Interviewer: The target is the endoribonuclease YbeY from Candidatus Nealsonbacteria: MIEINNLSRSRIEEKFVRQICEQVLKGEEANNKNLSLAFVSGARIKELNWQYRQKKGLTDVLSFSEKEIPGWPKNREPFSFLGETIICPETVRKNARRLKNDFKKELARVVIHSLLHLSGYKHEGNEKEARRMRARENYYLLEKLAGVLK

The starting design is a 67-residue minibinder: MPNPADLTLDLRLEMLELLKERLVEADDIEDEEEREEAKEEIRDEIEETQALIPETIAALEEAREQQ

The predicted pose of the binder on its target:
Amino acid sequence: MIEINNLSRSRIEEKFVRQICEQVLKGEEANNKNLSLAFVSGARIKELNWQYRQKKGLTDVLSFSEKEIPGWPKNREPFSFLGETIICPETVRKNARRLKNDFKKELARVVIHSLLHLSGYKHEGNEKEARRMRARENYYLLEKLAGVLK
Amino acid sequence: MPNPADLTLDLRLEMLELLKERLVEADDIEDEEEREEAKEEIRDEIEETQALIPETIAALEEAREQQ
Repeated sequence: MIEINNLSRSRIEEKFVRQICEQVLKGEEANNKNLSLAFVSGARIKELNWQYRQKKGLTDVLSFSEKEIPGWPKNREPFSFLGETIICPETVRKNARRLKNDFKKELARVVIHSLLHLSGYKHEGNEKEARRMRARENYYLLEKLAGVLK
Repeated sequence: MPNPADLTLDLRLEMLELLKERLVEADDIEDEEEREEAKEEIRDEIEETQALIPETIAALEEAREQQ
């Protein structure tokens, strides 16, 4: 199940986001897991970034896997929890402008990136793993979701 | 350090507060049919969000008992 909560003032195309999530979860064999995805203001994500990561300032995304919850029931039926993804669309839009990229494509990249991270992909401290994750991101952006992103 | 699962619950409660505000704001829609459609959609979203809370609480309680 995919839960999407727009707590921001930005208009979000939820069907588009859901399509991205469905494709990535299917491709990562995680479509039997529950995903929670929330869009929040810049003020809210800055607060959460401090609370949960002890980092000051804005970020475009924060993600929390069920593996970060000690004692979480791993096989709770009917659904197991993949995690929570929190996105600041204001920051995504600023990054899209800075990178001279379309907002929808940048949002899709951020969503895909966070879902791969929740699925166990790593990009820190290992160049081979970072290349593997980036290749998987491009697979979704350029091959599986090409029609959705046009 | 706050538990990330409590964050999911907090965001749902925040969403319920926002949806209640949107339900009140929908009364300002002039067209009766459009107004009632919007309100029904908001009520459905409230119900869906509310339904997720008991399972999350139960899972959080189970996790705390295993620590």

How does it sit?

Designer: Every structure and outcome here is computed, a plausible guess rather than a measurement. On the binder's first helix, Pro4 and Leu7 cover a hydrophobic patch around target Phe64, while Arg12 and Glu14 form salt bridges. The second helix meets the target loop carrying Trp72.

Interviewer: Binder Ala5 touches target Ile69 and Trp72, and binder Glu14 meets target Leu7 and Arg44. Does changing alanine 5 to tryptophan and glutamate 14 to tyrosine raise, lower or preserve binding?

Designer: It lowers predicted binding sharply, leaving no reliable pose. Tryptophan may crowd the loop, and tyrosine cannot keep the salt bridge to Arg44.

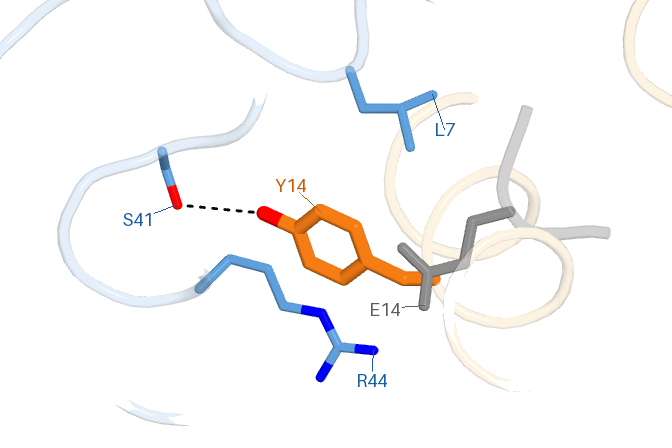
Glutamate 14 to tyrosine, with the old side chain gray, the new one orange, and target Leu7, Ser41 and Arg44 blue. Each close-up shows one of several predicted models, with close polar atoms joined by dashes; the text follows the consensus of the predictions, so the two can differ.

Interviewer: Binder Arg12 pairs with target Glu3, and Ala59 rests against target Trp72 and Pro73. Would arginine 12 to asparagine with alanine 59 to tyrosine bind less well?

Designer: Yes, less well in the prediction, and its placement is uncertain. The lost charge or the added bulk could be responsible.

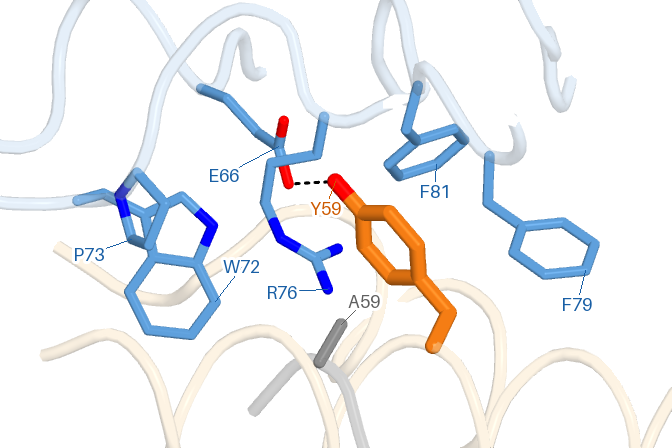
Alanine 59 to tyrosine beside target Trp72, Pro73 and Arg76.

Interviewer: Binder Thr8 hydrogen-bonds to target Glu84, while binder Glu48 has no steady partner. Is threonine 8 to isoleucine with glutamate 48 to arginine a gain or a loss?

Designer: A predicted gain, and this becomes the working design. Ile8 nestles against target Trp72, Phe81 and Glu84, and binder Asn3 gains a hydrogen bond to the backbone of target Pro70. Arg48 makes no lasting contact, so nonpolar packing at position 8 is the likelier cause, though it is not isolated.

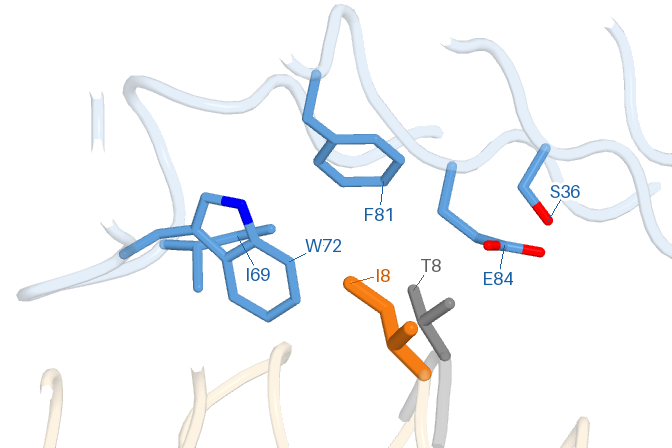
Threonine 8 to isoleucine among target Trp72, Phe81 and Glu84.

Interviewer: Binder Pro4 sits against target Tyr52, Phe64 and Ile69, and Asp10 grazes target Arg44. How would proline 4 to aspartate with aspartate 10 to glutamate affect complex formation?

Designer: It is predicted to be strongly disfavoured, with no dependable pose. Burying a carboxylate in that hydrophobic patch is probably costly.

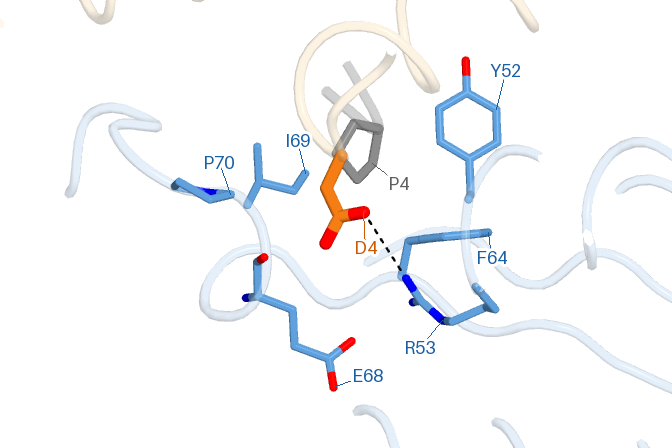
Proline 4 to aspartate near target Tyr52, Phe64 and Ile69.

Interviewer: Binder Leu7 contacts target Leu48, Tyr52, Phe64 and Ile86, and Glu55 brushes target Arg76. What does leucine 7 to arginine with glutamate 55 to alanine do to binding?

Designer: It greatly lowers modelled binding, and no clear arrangement emerges. Arginine presumably brings charge where the target offers mostly nonpolar surface.

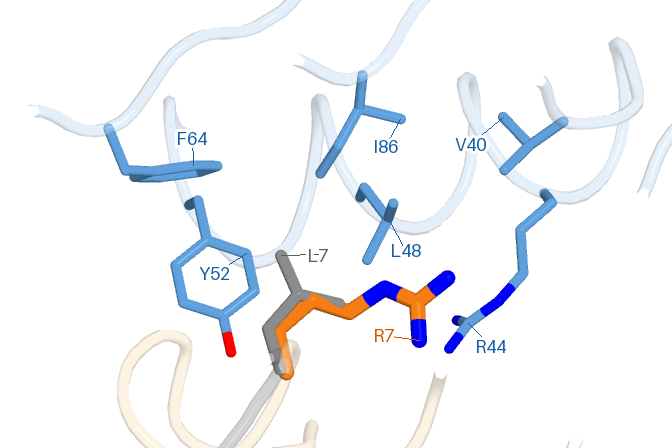
Leucine 7 to arginine, overlaid on the earlier pose, with target Leu48, Tyr52, Phe64 and Ile86.

Interviewer: Binder Ala5 touches target Trp72, and Met15 lies across target Asn5 and Leu7. Would alanine 5 to tyrosine with methionine 15 to glutamine bind less well?

Designer: Yes, far less well by prediction, without a trustworthy pose. Tyrosine may not fit, and polar glutamine may cover target Leu7 poorly.

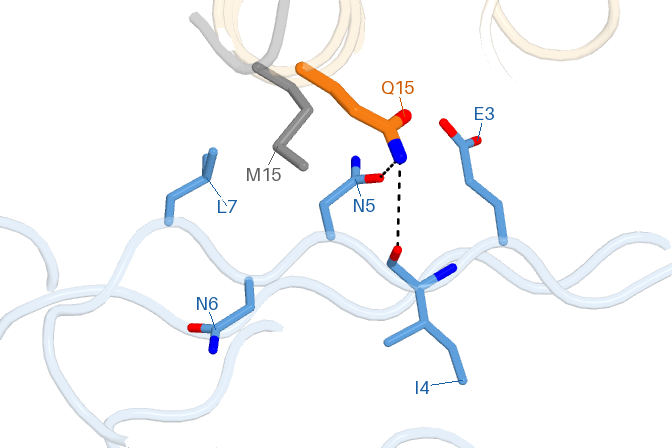
Methionine 15 to glutamine beside target Asn5 and Leu7.

Interviewer: Binder Ile8 and Ala59 both lean on target Trp72. Is isoleucine 8 to proline with alanine 59 to glutamine a gain or a loss?

Designer: A large computed loss, with the placement unresolved. Proline lacks a backbone amide hydrogen and probably distorts the first helix.

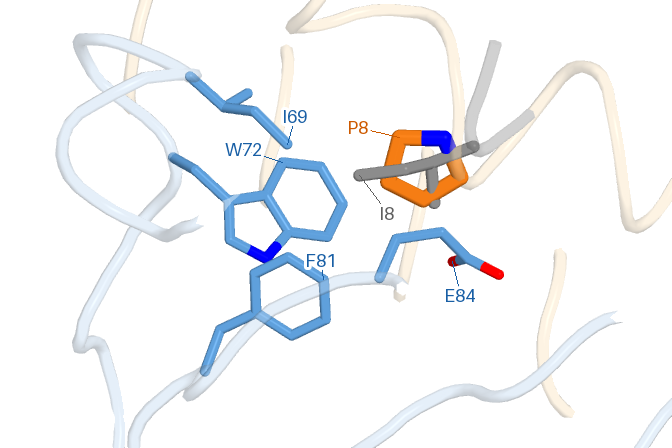
Isoleucine 8 to proline near target Trp72, Phe81 and Glu84.

Interviewer: What happens to complex formation with alanine 5 to histidine and alanine 59 to methionine, both bordering target Trp72?

Designer: It is predicted to be heavily disfavoured, and the binder finds no convincing position. Together the larger side chains may crowd the tryptophan.

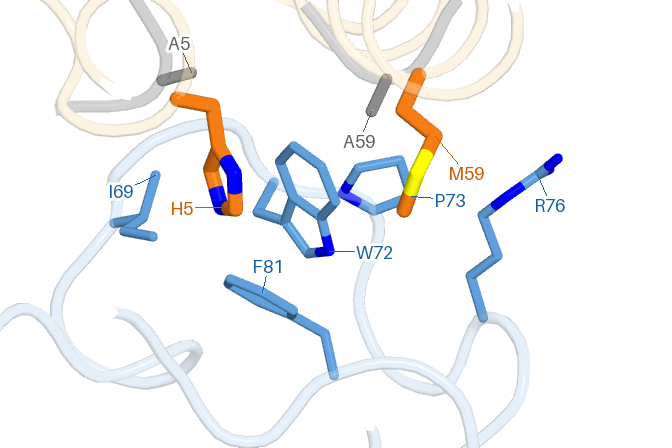
Alanine 5 to histidine and alanine 59 to methionine around target Trp72.

Interviewer: Binder Leu52 touches target Glu3, and Ala5 still meets target Trp72. Does alanine 5 to proline with leucine 52 to arginine raise, lower or preserve binding?

Designer: It lowers expected binding greatly. Arginine might seem suited to Glu3, but there is no reliable pose to explain the result.

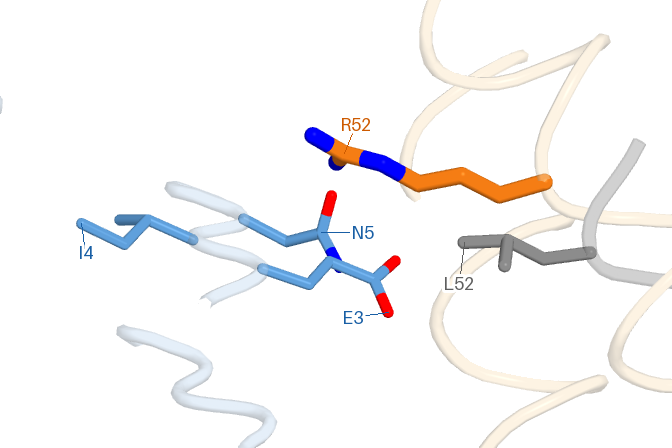
Leucine 52 to arginine beside target Glu3, Ile4 and Asn5.

Interviewer: Back at target Trp72, would alanine 5 to valine with alanine 59 to leucine bind less well?

Designer: Yes, it is predicted to, and its pose is doubtful. Even moderate bulk may be too much when added at both positions.

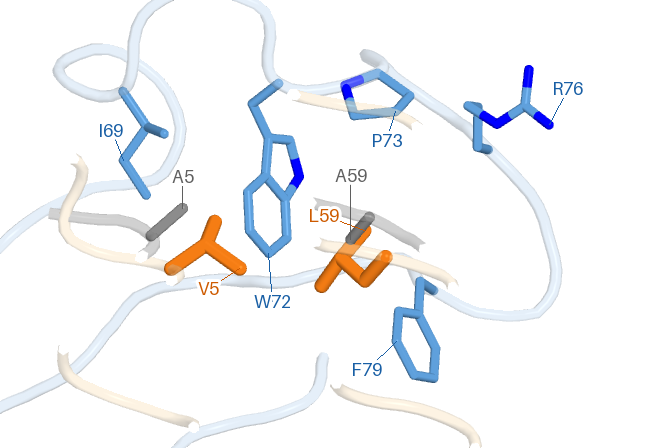
Alanine 5 to valine and alanine 59 to leucine around target Ile69 and Trp72.

Interviewer: Binder Ala59 meets target Trp72 and Pro73, and Ala63 meets target Gly71. Is alanine 59 to phenylalanine with alanine 63 to glutamine a gain or a loss?

Designer: A predicted loss. Phe59 spreads over target Ile69, Gly71, Trp72 and Pro73, but Gln63 only skims target Pro70, and binder Asn3 loses its hydrogen bond there. The wider packing may come at its neighbours' expense.

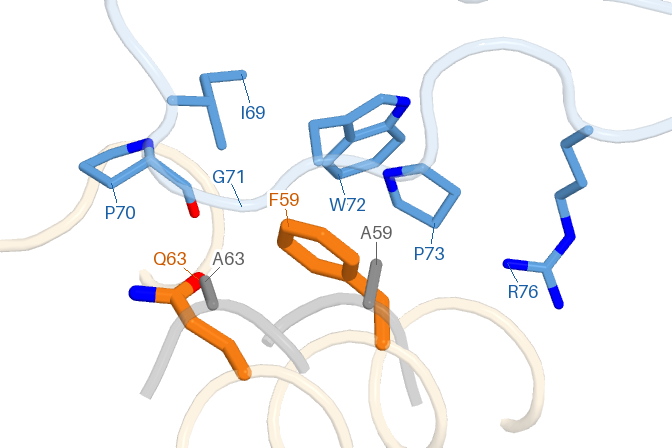
Alanine 59 to phenylalanine and alanine 63 to glutamine along target Ile69 through Pro73.

Interviewer: Binder Met1 grazes target Gln51 and Tyr52, and Asn3 bonds to the backbone of target Pro70. How would methionine 1 to isoleucine with asparagine 3 to methionine affect complex formation?

Designer: It is predicted to be disfavoured, with no settled pose. A methionine side chain cannot donate that hydrogen bond, which may matter.

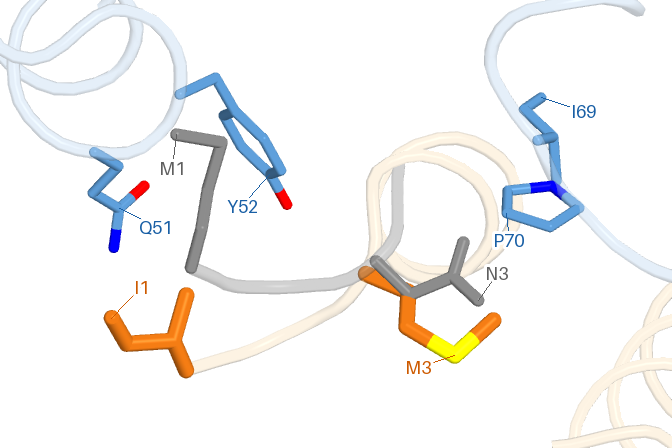
Methionine 1 to isoleucine and asparagine 3 to methionine near target Tyr52 and Pro70.

Interviewer: Binder Glu37 and Glu45 have no steady target partners. What does glutamate 37 to alanine with glutamate 45 to arginine do to binding?

Designer: It raises predicted binding, and both replacements join the working design. Arg45 forms a salt bridge with target Glu14 and a hydrogen bond to the backbone of target Ile4, while Ala37 stays unengaged. The long, positive side chain plausibly adds an anchor that outweighs some lost packing around target Trp72 and Pro73.

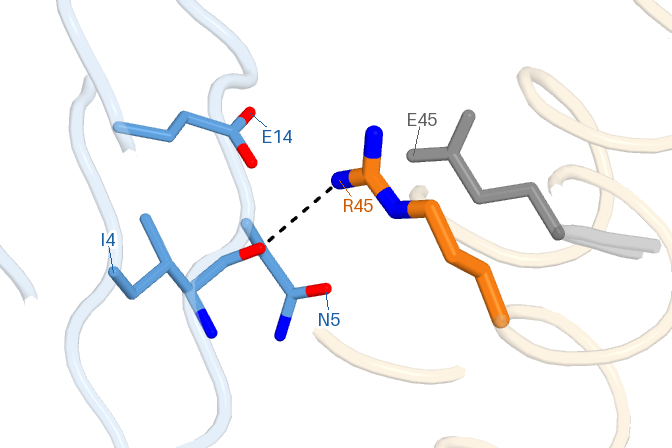
Glutamate 45 to arginine with target Ile4, Asn5 and Glu14.

Interviewer: Binder Met1 now rests on target Tyr52, and Ala59 on target Trp72. Would methionine 1 to asparagine with alanine 59 to valine bind less well?

Designer: No, it is predicted to bind far better, and it becomes the working design. Asn1 hydrogen-bonds to target Gln54, and Val59 touches both target Gly71 and Trp72. Compact valine may fill space that larger residues overfill, but neither replacement can take sole credit.

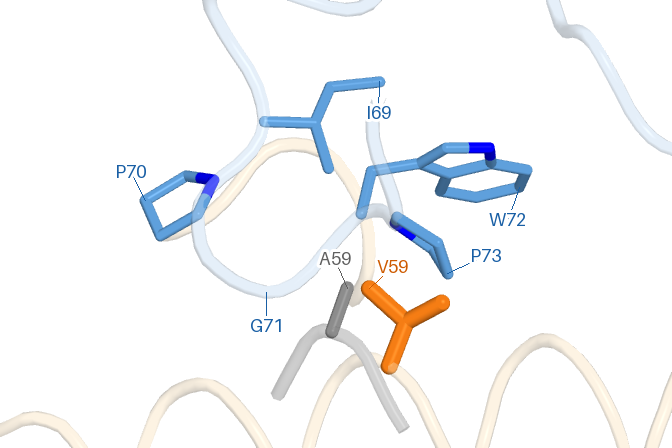
Alanine 59 to valine beside target Gly71 and Trp72.

Interviewer: Binder Pro2 lies against target Gln51 and Tyr52, and binder Leu7 fills the hydrophobic patch. Is proline 2 to methionine with leucine 7 to isoleucine a gain or a loss?

Designer: A large predicted loss. Met2 keeps only Gln51, Ile7 misses target Ile86, and binder Asn3 loses a backbone hydrogen bond to target Tyr52. Proline's rigidity and leucine's reach may both matter.

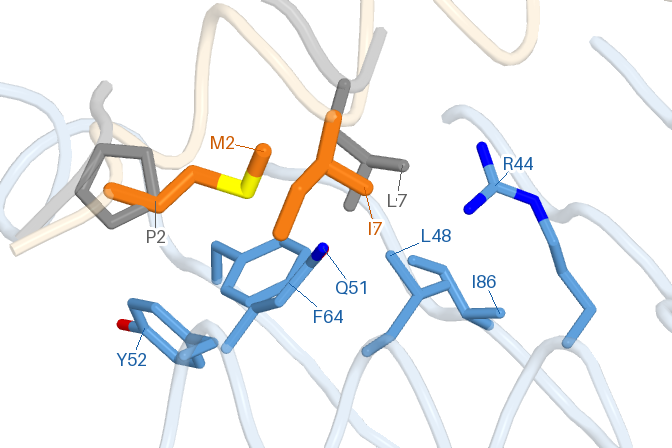
Proline 2 to methionine and leucine 7 to isoleucine with target Gln51, Tyr52 and Ile86.

Interviewer: Binder Arg22 and Glu55 lightly brush target Asn6 and Trp72, respectively. How would arginine 22 to lysine with glutamate 55 to lysine affect complex formation?

Designer: It is predicted to be strongly disfavoured. Lys22 has no steady partner, Lys55 meets target Phe79, and binder Glu62 and Ala63 lose target Gly71 and Pro70. The charge reversal may shift the helix, though these contacts hardly explain so large a drop.

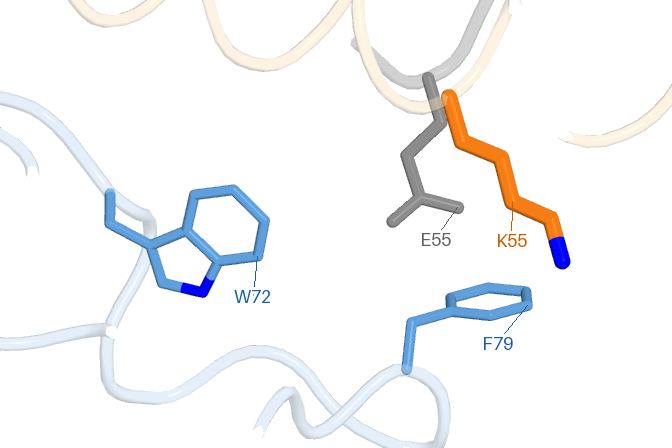
Glutamate 55 to lysine near target Trp72 and Phe79.

Interviewer: Does pairing proline 2 to methionine, at target Gln51 and Tyr52, with glutamate 55 to lysine, near target Trp72, raise, lower or preserve binding?

Designer: It lowers computed binding steeply. Met2 keeps only Tyr52, and Lys55 again meets target Phe79. Binder Asn3 loses its bond to Tyr52 and Val59 leaves target Gly71, suggesting that both regions loosen.

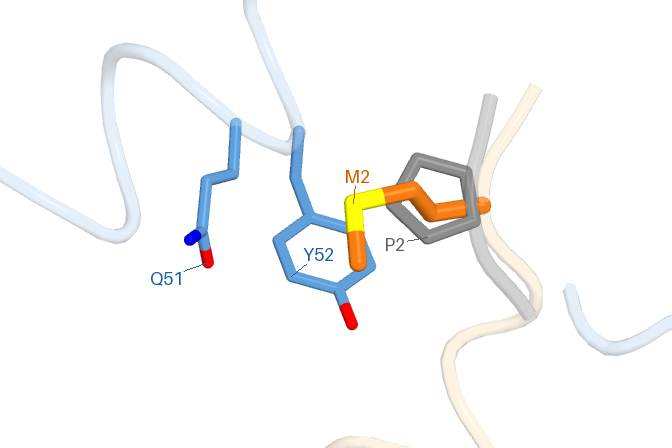
Proline 2 to methionine beside target Gln51 and Tyr52.

Interviewer: Binder Ala38 makes no lasting contact. Would alanine 38 to threonine, with the same proline 2 to methionine, bind less well?

Designer: Yes, much less well in the prediction. Thr38 stays unengaged and Met2 touches both target Gln51 and Tyr52, yet binder Asn3 again loses its backbone bond. That recurring loss suggests proline holds this stretch in shape.

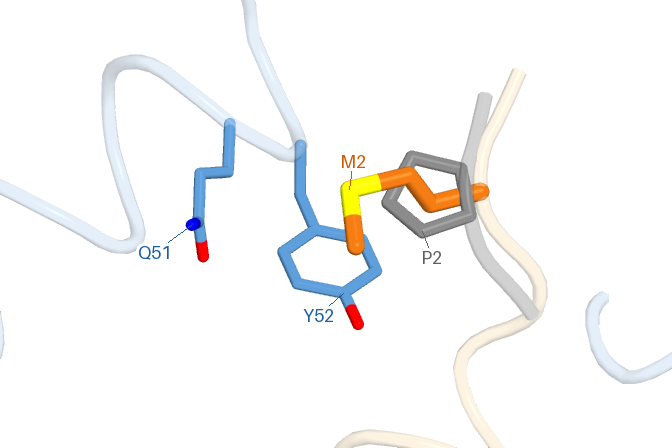
Proline 2 to methionine with target Gln51 and Tyr52.

Interviewer: Binder Leu7 occupies the hydrophobic patch, while binder Leu19 has no steady partner. Is leucine 7 to isoleucine with leucine 19 to tyrosine a gain or a loss?

Designer: A large modelled loss. Tyr19 hydrogen-bonds to target Asn5, and binder Arg12 gains target Ser36 and Glu84. But Ile7 again misses target Ile86, and binder Pro2 and Asn3 lose their hold on target Tyr52. Added polar contacts apparently cannot make up for a poorer fit at the patch.

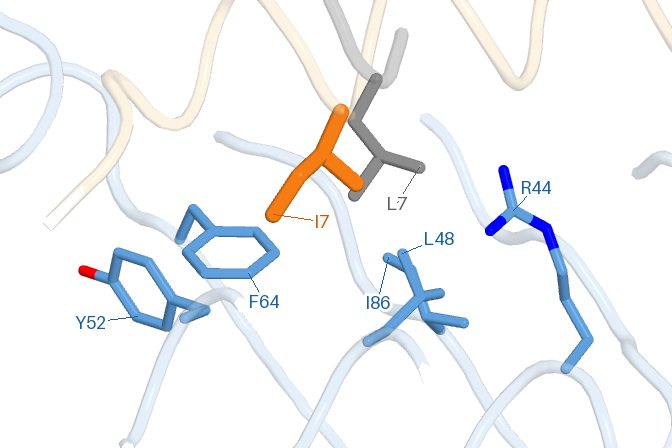
Leucine 7 to isoleucine among target Leu48, Tyr52, Phe64 and Ile86.

Interviewer: Which design comes out best overall?

Designer: The variant carrying Asn1, Ile8, Ala37, Arg45, Arg48 and Val59, predicted to bind far better than the start: NPNPADLILDLRLEMLELLKERLVEADDIEDEEEREAAKEEIRDRIERTQALIPETIAVLEEAREQQ

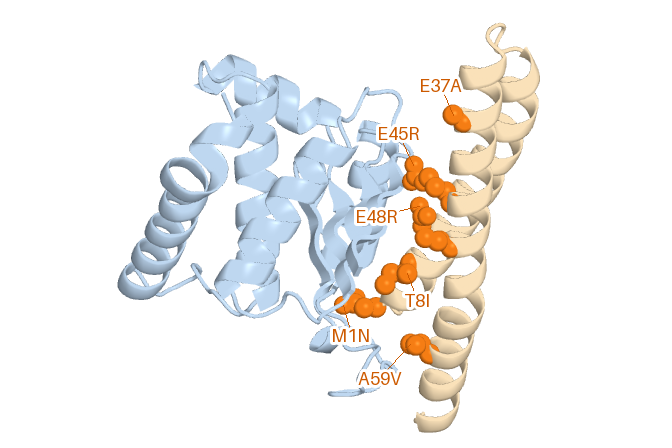
The final complex, with the target pale blue, the binder pale orange, and side chains that differ from the start as orange spheres.

Interviewer: What does this target want from a binder?

Designer: The predictions favour a close nonpolar fit: binder Pro4 and Leu7 against target Tyr52 and Phe64, with the leucine reaching target Ile86, Ile8 against target Phe81, Met15 over target Leu7, and a compact Val59 beside target Trp72. They also favour a rigid binder Pro2 between hydrogen-bonding Asn1 and Asn3. Complementary charges surround this core, with binder Arg12, Glu14 and Arg45 facing target Glu3, Arg44 and Glu14, respectively.

Because replacements came in pairs, individual blame is uncertain. Still, the predictions argue against charge at binder positions 4 and 7, isoleucine at 7, methionine at 2, proline at 8, lysine at 55, and anything larger than alanine at 5 or valine at 59.